# Editing a minibinder against a DUF4232 domain-containing protein

A methionine, set among valines, alanines and glycines, marked the binding site on the target, a DUF4232 domain-containing protein from Nocardioides baekrokdamisoli. All structures and binding outcomes here were in silico predictions from a model of the interface, not measurements.

Target sequence: MIPTPTPTTPSVPLCTSNIRVINGESQGAAGHLAFVLIFNNVGHTACRIVGYPRVDLVTAAGATVAHAQHTLSGMAGGATGIATITLAAGASASALVEASDVPQGSITNCGSYSLMVTPPNQTVAVGAGTAMMPRCEIQVHPVVAGTGGGMH

Starting 74-residue minibinder: MKKVKLYPEYLSEDPSDWVEVEVPEGAELIRVWQFENSTNYVFRLAKDKRMFINVADKKAIIEERYLSDEEIDN

The binder's third strand initially paired with target Ala125 and Gly127, placing side chains against that methionine, Met116. An early binder loop lay against target Asn18 to Arg20, and the binder's C-terminus reached target Ala63 and Thr64. A script chose the edits, all on the binder, and each design was made from and compared with the running best.

## 1. p.Arg31Gly

Binder Arg31, on the third strand, hydrogen-bonded to target Thr64 and the Gly62 backbone while resting against Met116. Computed binding went down with glycine in its place. Gly31 only grazed target Met116, Val124 and Ala125, so the loss probably reflected the removal of both arginine's polar tip and its long nonpolar stem.

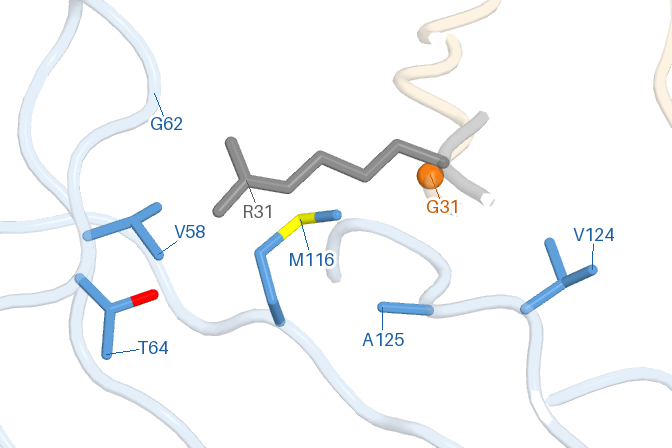
The p.Arg31Gly edit, with the old side chain gray, the new residue orange and target Val58, Gly62, Thr64, Met116, Val124 and Ala125 blue. Here and below, any dashes link polar atoms that lie close in one sampled model; the text follows the consensus of the predictions, so the two can differ.

## 2. p.Leu11Ala

In the early binder loop, Leu11 nestled against target Asn18, Ile19, Arg20 and Val42, and its backbone hydrogen-bonded to Arg20. Predicted affinity fell sharply with alanine. The binder could no longer be placed reliably, perhaps because a lone methyl group did too little to seat the loop on this patch.

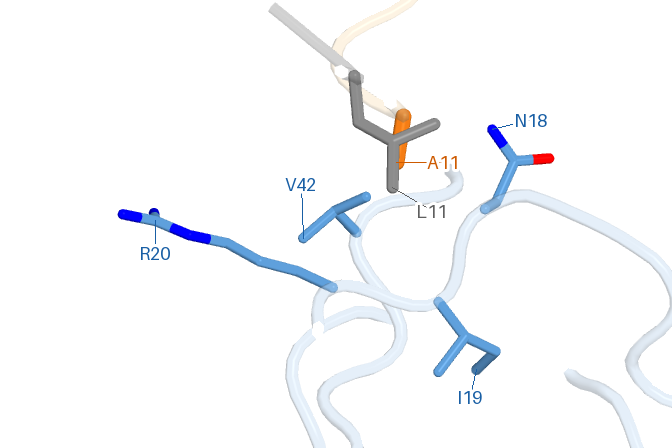
The p.Leu11Ala edit beside target Asn18, Ile19, Arg20 and Val42.

## 3. p.Leu11Thr

Threonine next replaced the same leucine, which lay against target Asn18 to Arg20 and Val42. The edit was predicted to be severely damaging. No dependable binding mode emerged; threonine's hydroxyl and its branching near the backbone may have suited neither the packing nor the loop's shape.

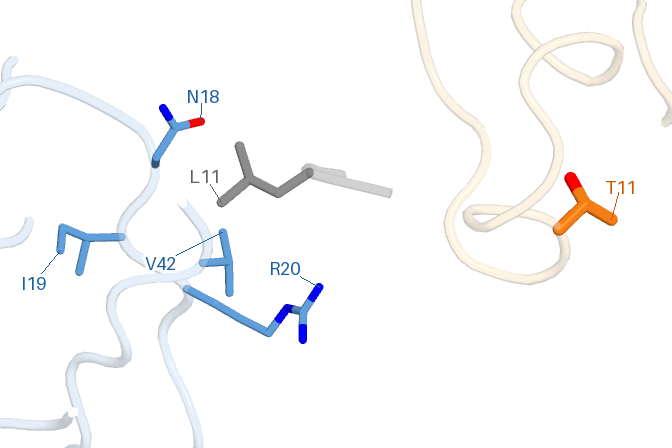
The p.Leu11Thr variant overlaid on the earlier pose, with target Asn18, Ile19, Arg20 and Val42.

## 4. p.Tyr10Ile/p.Arg31Phe/p.Val32Leu

Binder loop residue Tyr10 leaned on target Val126, and binder Arg31 engaged target Gly62, Thr64 and Met116. Its strand neighbor Val32 paired backbone to backbone with target Ala125 and Gly127. The design underperformed badly in silico, and its position on the target was uncertain. Phenylalanine could not supply arginine's side-chain hydrogen bonds, although any of the three edits might have contributed.

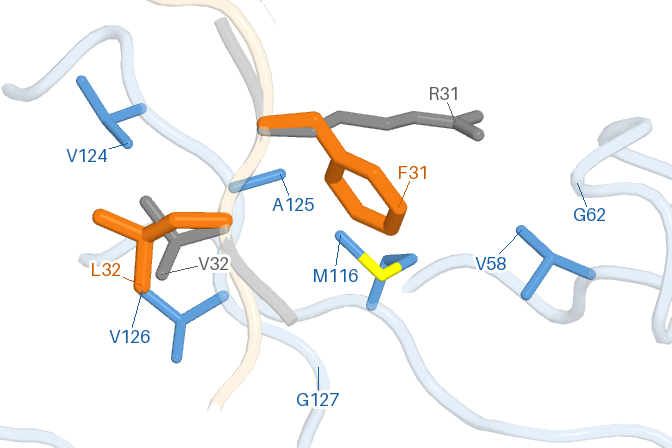
The p.Arg31Phe/p.Val32Leu edits overlaid on the earlier pose, near target Val58, Gly62, Met116 and Val124 to Gly127.

## 5. p.Tyr10Arg/p.Leu11Ile/p.Asn74Ile

Binder Tyr10 and Leu11 covered target Val126 and the patch around Ile19, respectively. The binder's terminal Asn74 touched target Ala63 and hydrogen-bonded to the Thr64 backbone. Computed binding went down steeply, leaving no trustworthy complex to inspect. Altering the early loop and the terminus together may have loosened both flanks of the interface, but the individual effects were not separable.

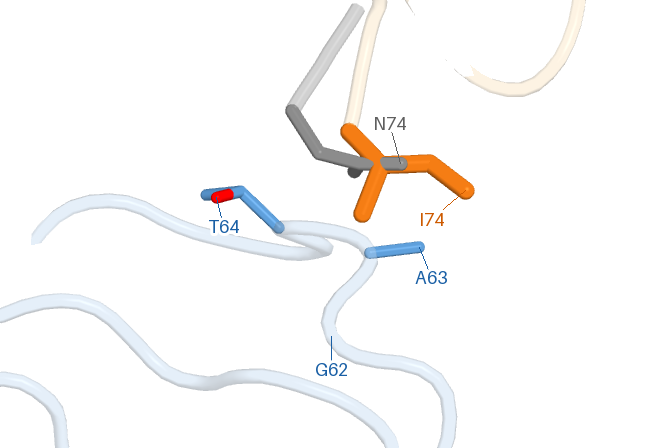
The p.Asn74Ile edit overlaid on the earlier pose, beside target Gly62, Ala63 and Thr64.

## 6. p.Arg31Trp

Tryptophan replaced the binder arginine that reached past target Met116 to Gly62 and Thr64. This was predicted to be very harmful, and no clear bound arrangement remained. Together with the glycine result, it suggested that the position needed a slender, flexible hydrogen-bond donor, for which rigid aromatic bulk was a poor substitute.

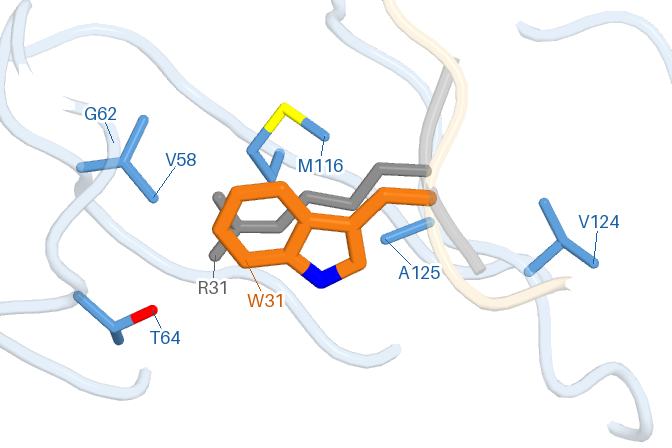
The p.Arg31Trp edit among target Val58, Gly62, Thr64, Met116, Val124 and Ala125.

## 7. p.Tyr10Lys

Binder Tyr10, which rested on target Val126, became lysine. Predicted affinity fell far below that of the running best. The new contacts could not be established, but a flexible, charged chain probably covered the nonpolar valine less well than an aromatic ring did.

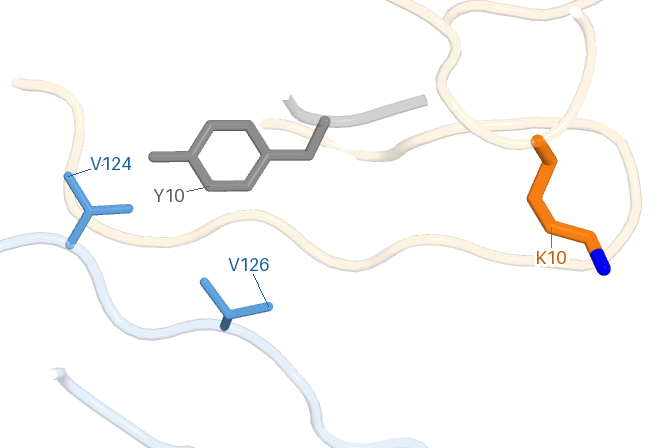
The p.Tyr10Lys variant overlaid on the earlier pose, with target Val124 and Val126.

## 8. p.Glu9Val/p.Arg31Ser/p.Trp33Lys

Binder loop residue Glu9 had no persistent partner, whereas Arg31 contacted target Gly62, Thr64 and Met116. Binder Trp33, also on the third strand, spread across target Val58, Ser114, Met116 and Gly127. The combination was predicted to be highly damaging and yielded no credible docking. Replacing both large side chains over target Met116 was a plausible cause, though no edit was isolated.

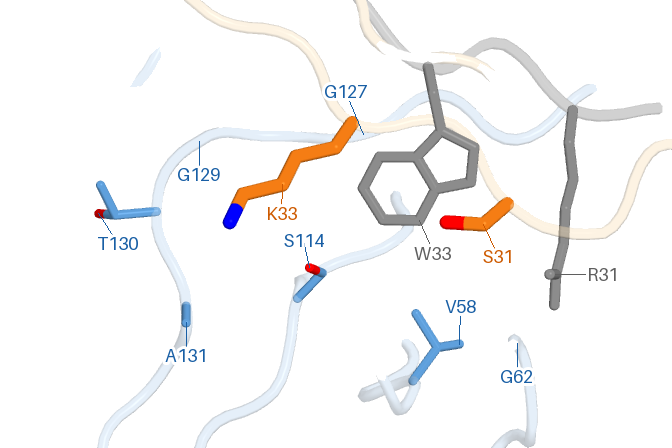
The p.Arg31Ser/p.Trp33Lys edits near target Val58, Gly62, Ser114, Gly127 and Gly129.

## 9. p.Leu11Ser

Serine took the place of binder Leu11 at its contact with target Asn18, Ile19, Arg20 and Val42. Computed binding went down by a wide margin, and the binder's placement was again unresolved. Like alanine and threonine, serine seemed to offer too little nonpolar surface or conformational support to hold the loop there.

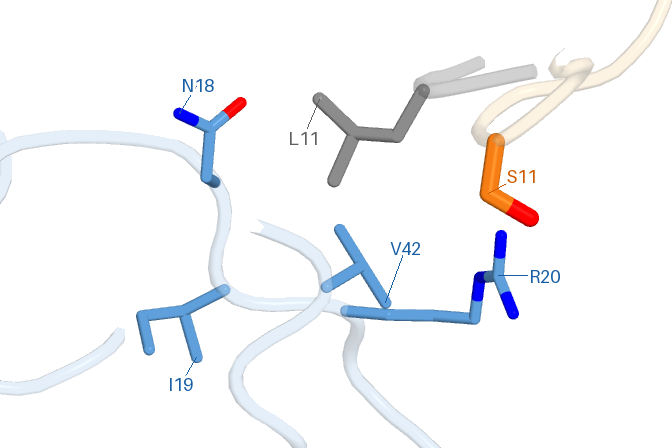
The p.Leu11Ser variant overlaid on the earlier pose, with target Asn18, Ile19, Arg20 and Val42.

## 10. p.Leu29Val

Leu29, on the binder's third strand, made a hydrophobic contact with target Val124. The valine design greatly underperformed in silico. It had no reliable bound structure; although valine was also nonpolar, its shorter side chain may have fallen short of the target.

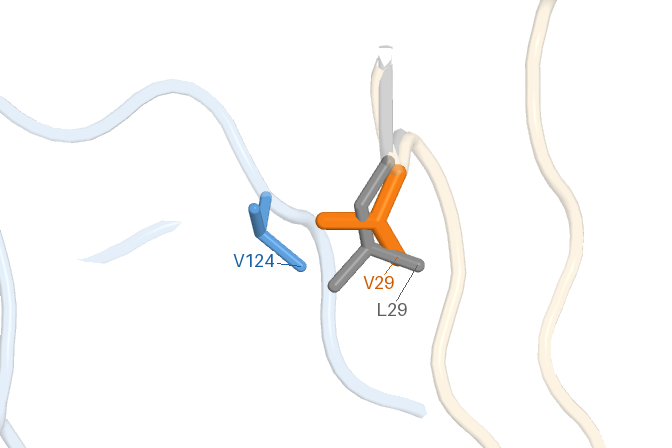
The p.Leu29Val variant overlaid on the earlier pose, beside target Val124.

## 11. p.Leu11Pro/p.Glu70Arg/p.Asn74His

Binder Leu11 occupied the patch formed by target Asn18 to Arg20 and Val42. Glu70, in the binder's helix, made no lasting contact, and binder Asn74 engaged target Ala63 and Thr64. Predicted affinity rose, and all three edits were carried forward in a new running best.

Pro11 kept leucine's packing partners but, lacking an amide hydrogen, gave up the backbone bond to target Arg20. Binder Arg70 brushed target Ala63, binder His74 had no stable partner, and binder Glu13 gained a salt bridge to target Arg20. Proline's ring may have stiffened the loop while preserving nonpolar contact, but the gain could be credited only to the combination.

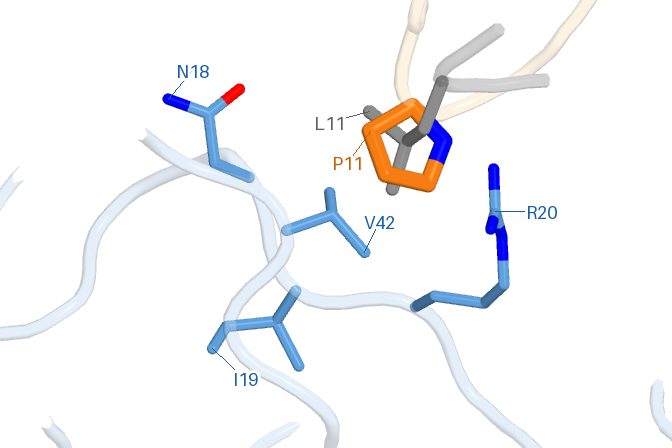
The p.Leu11Pro edit beside target Asn18, Ile19, Arg20 and Val42.

## 12. p.Ile30Gln

Binder Ile30, on the third strand, met target Ala125 through backbone hydrogen bonding. Glutamine was predicted to be strongly advantageous, and this design became the running best.

Gln30 retained that pairing. Elsewhere, in the binder's helix, Glu71 gained a backbone-to-backbone hydrogen bond with target Thr64, and the backbone of binder Ile72 also bonded to that threonine. The unchanged local contact did not explain the gain. Possibly glutamine acted indirectly, letting the helix settle against the target loop.

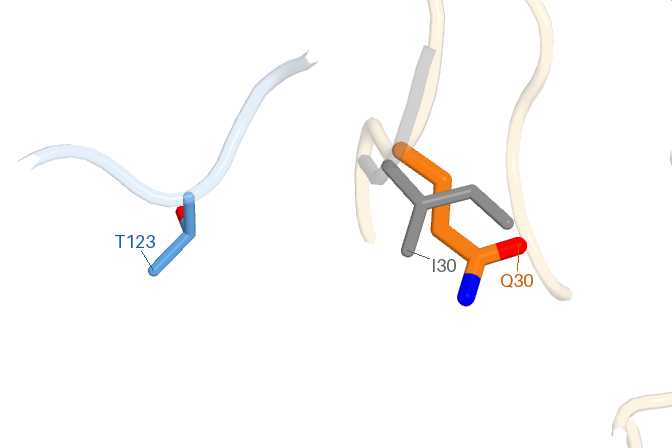
The p.Ile30Gln edit near target Thr123.

## 13. p.Gln34Ala/p.Phe35Met/p.Glu71Lys

In the running best, binder Gln34 continued the strand pairing at target Gly127, and the following loop residue, Phe35, lay on target Gly129. Binder Glu71 touched target Ala63 and bonded to the Thr64 backbone. Computed binding went down markedly.

None of the new residues held a consistent contact. Binder Trp33 also lost target Gly127, and binder Ile72 lost its bond to target Thr64. Both the strand's end and the helix appeared to have loosened, with the responsible edit unidentified.

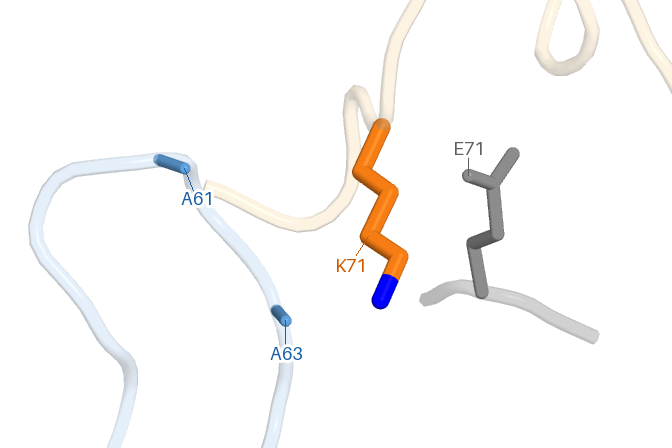
The p.Glu71Lys edit near target Ala61 and Ala63, with the old binder overlaid on the new pose.

## 14. p.Val32Ala/p.Leu67Ile/p.Asp73Asn

Binder Val32 paired with target Ala125 and Gly127, while binder loop residue Leu67 skimmed target Ala61. Asp73, in the binder's helix, formed a salt bridge with target Arg54. These edits were predicted to be very harmful.

Ala32 and Ile67 kept their predecessors' contacts, but Asn73 exchanged the salt bridge for hydrogen bonds from its backbone to target Arg54 and His67. Binder Trp33 also slipped off target Ser114 and Gly127. The missing charge, the reduced tryptophan packing or both could have accounted for the decline.

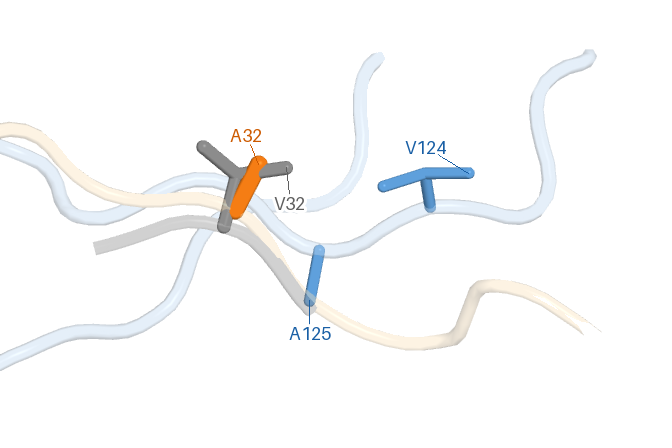
The p.Val32Ala edit beside target Val124 and Ala125.

## 15. p.Glu13Pro/p.Leu29Met/p.Asp73Gly

By this stage, binder loop residue Glu13 made only glancing contact with target Asn18. Binder Leu29 sat against target Val124, and binder Asp73 paired with target Arg54. The design underperformed substantially in silico.

Pro13 now met target Val42 and Met29 still reached target Val124, but Gly73 made no sustained contact. Binder Glu71 and Ile72 lost their bonds to target Thr64. Glycine, being uncharged and unfavorable in helices, may have released this segment, although it was not tested alone.

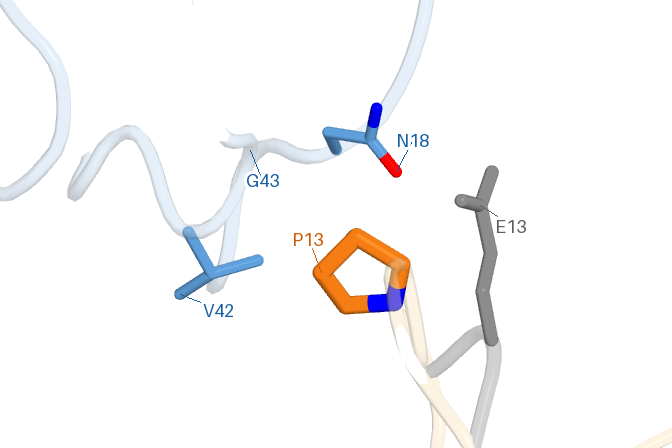
The p.Glu13Pro edit near target Asn18, Val42 and Gly43.

## 16. p.Leu29Glu

Glutamate replaced binder Leu29 opposite target Val124. Predicted affinity fell steeply, and no convincing complex remained. A carboxylate was probably costly to bury against valine; taken with p.Leu29Val, this suggested a need for both nonpolar character and reach.

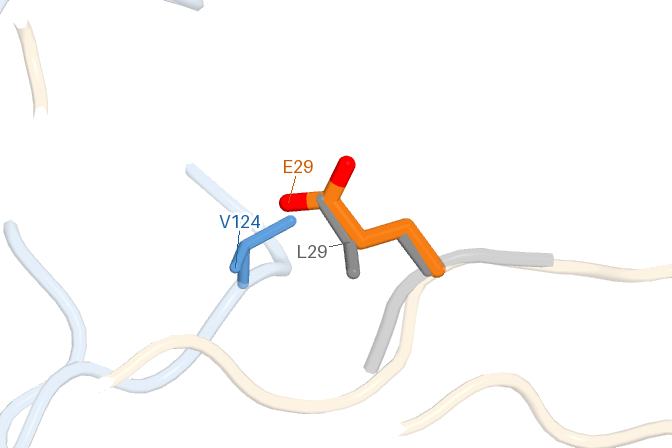
The p.Leu29Glu variant overlaid on the earlier pose, beside target Val124.

## The overall best and the target's preferences

Design 12 was the overall best. It carried p.Leu11Pro/p.Ile30Gln/p.Glu70Arg/p.Asn74His, far outperformed the starting design in silico, and had a confidently predicted interface.

Final sequence: MKKVKLYPEYPSEDPSDWVEVEVPEGAELQRVWQFENSTNYVFRLAKDKRMFINVADKKAIIEERYLSDREIDH

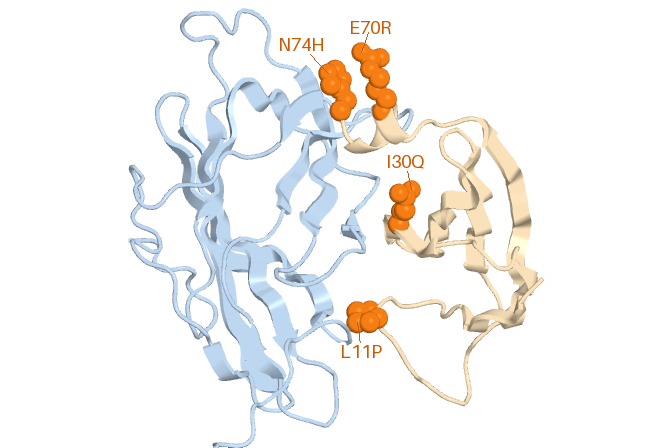
The whole final complex, with the target pale blue, the binder pale orange and side chains differing from the start as orange spheres.

The predictions favored a binder strand whose backbone, at positions 30, 32 and 34, paired with target Ala125 and Gly127. Glutamine suited position 30 much better than isoleucine. Along that strand they favored leucine at 29 to reach target Val124, and arginine at 31 to cross target Met116 toward Gly62 and Thr64. Tryptophan at 33 covered the surface around target Val58 and Met116, and phenylalanine at 35 lay on target Gly129, though both were tested only in combinations.

On one flank, the favored loop set aromatic Tyr10 on target Val124 and Val126, and nonpolar proline or leucine at 11 on target Asn18 to Arg20. In the final complex, binder Glu9 supplied the salt bridge to target Arg20. On the other flank, the backbones of binder Glu71 and Ile72 held target Thr64, acidic binder Asp73 faced target Arg54, and the backbone of binder His74 bonded to target His67.

The predictions disfavored lysine at binder position 10, alanine, serine or threonine at 11, a shorter or acidic side chain at 29, and glycine or tryptophan at 31. They also weighed against combinations that removed the charge at 73 or drew the binder's helix away from target Thr64.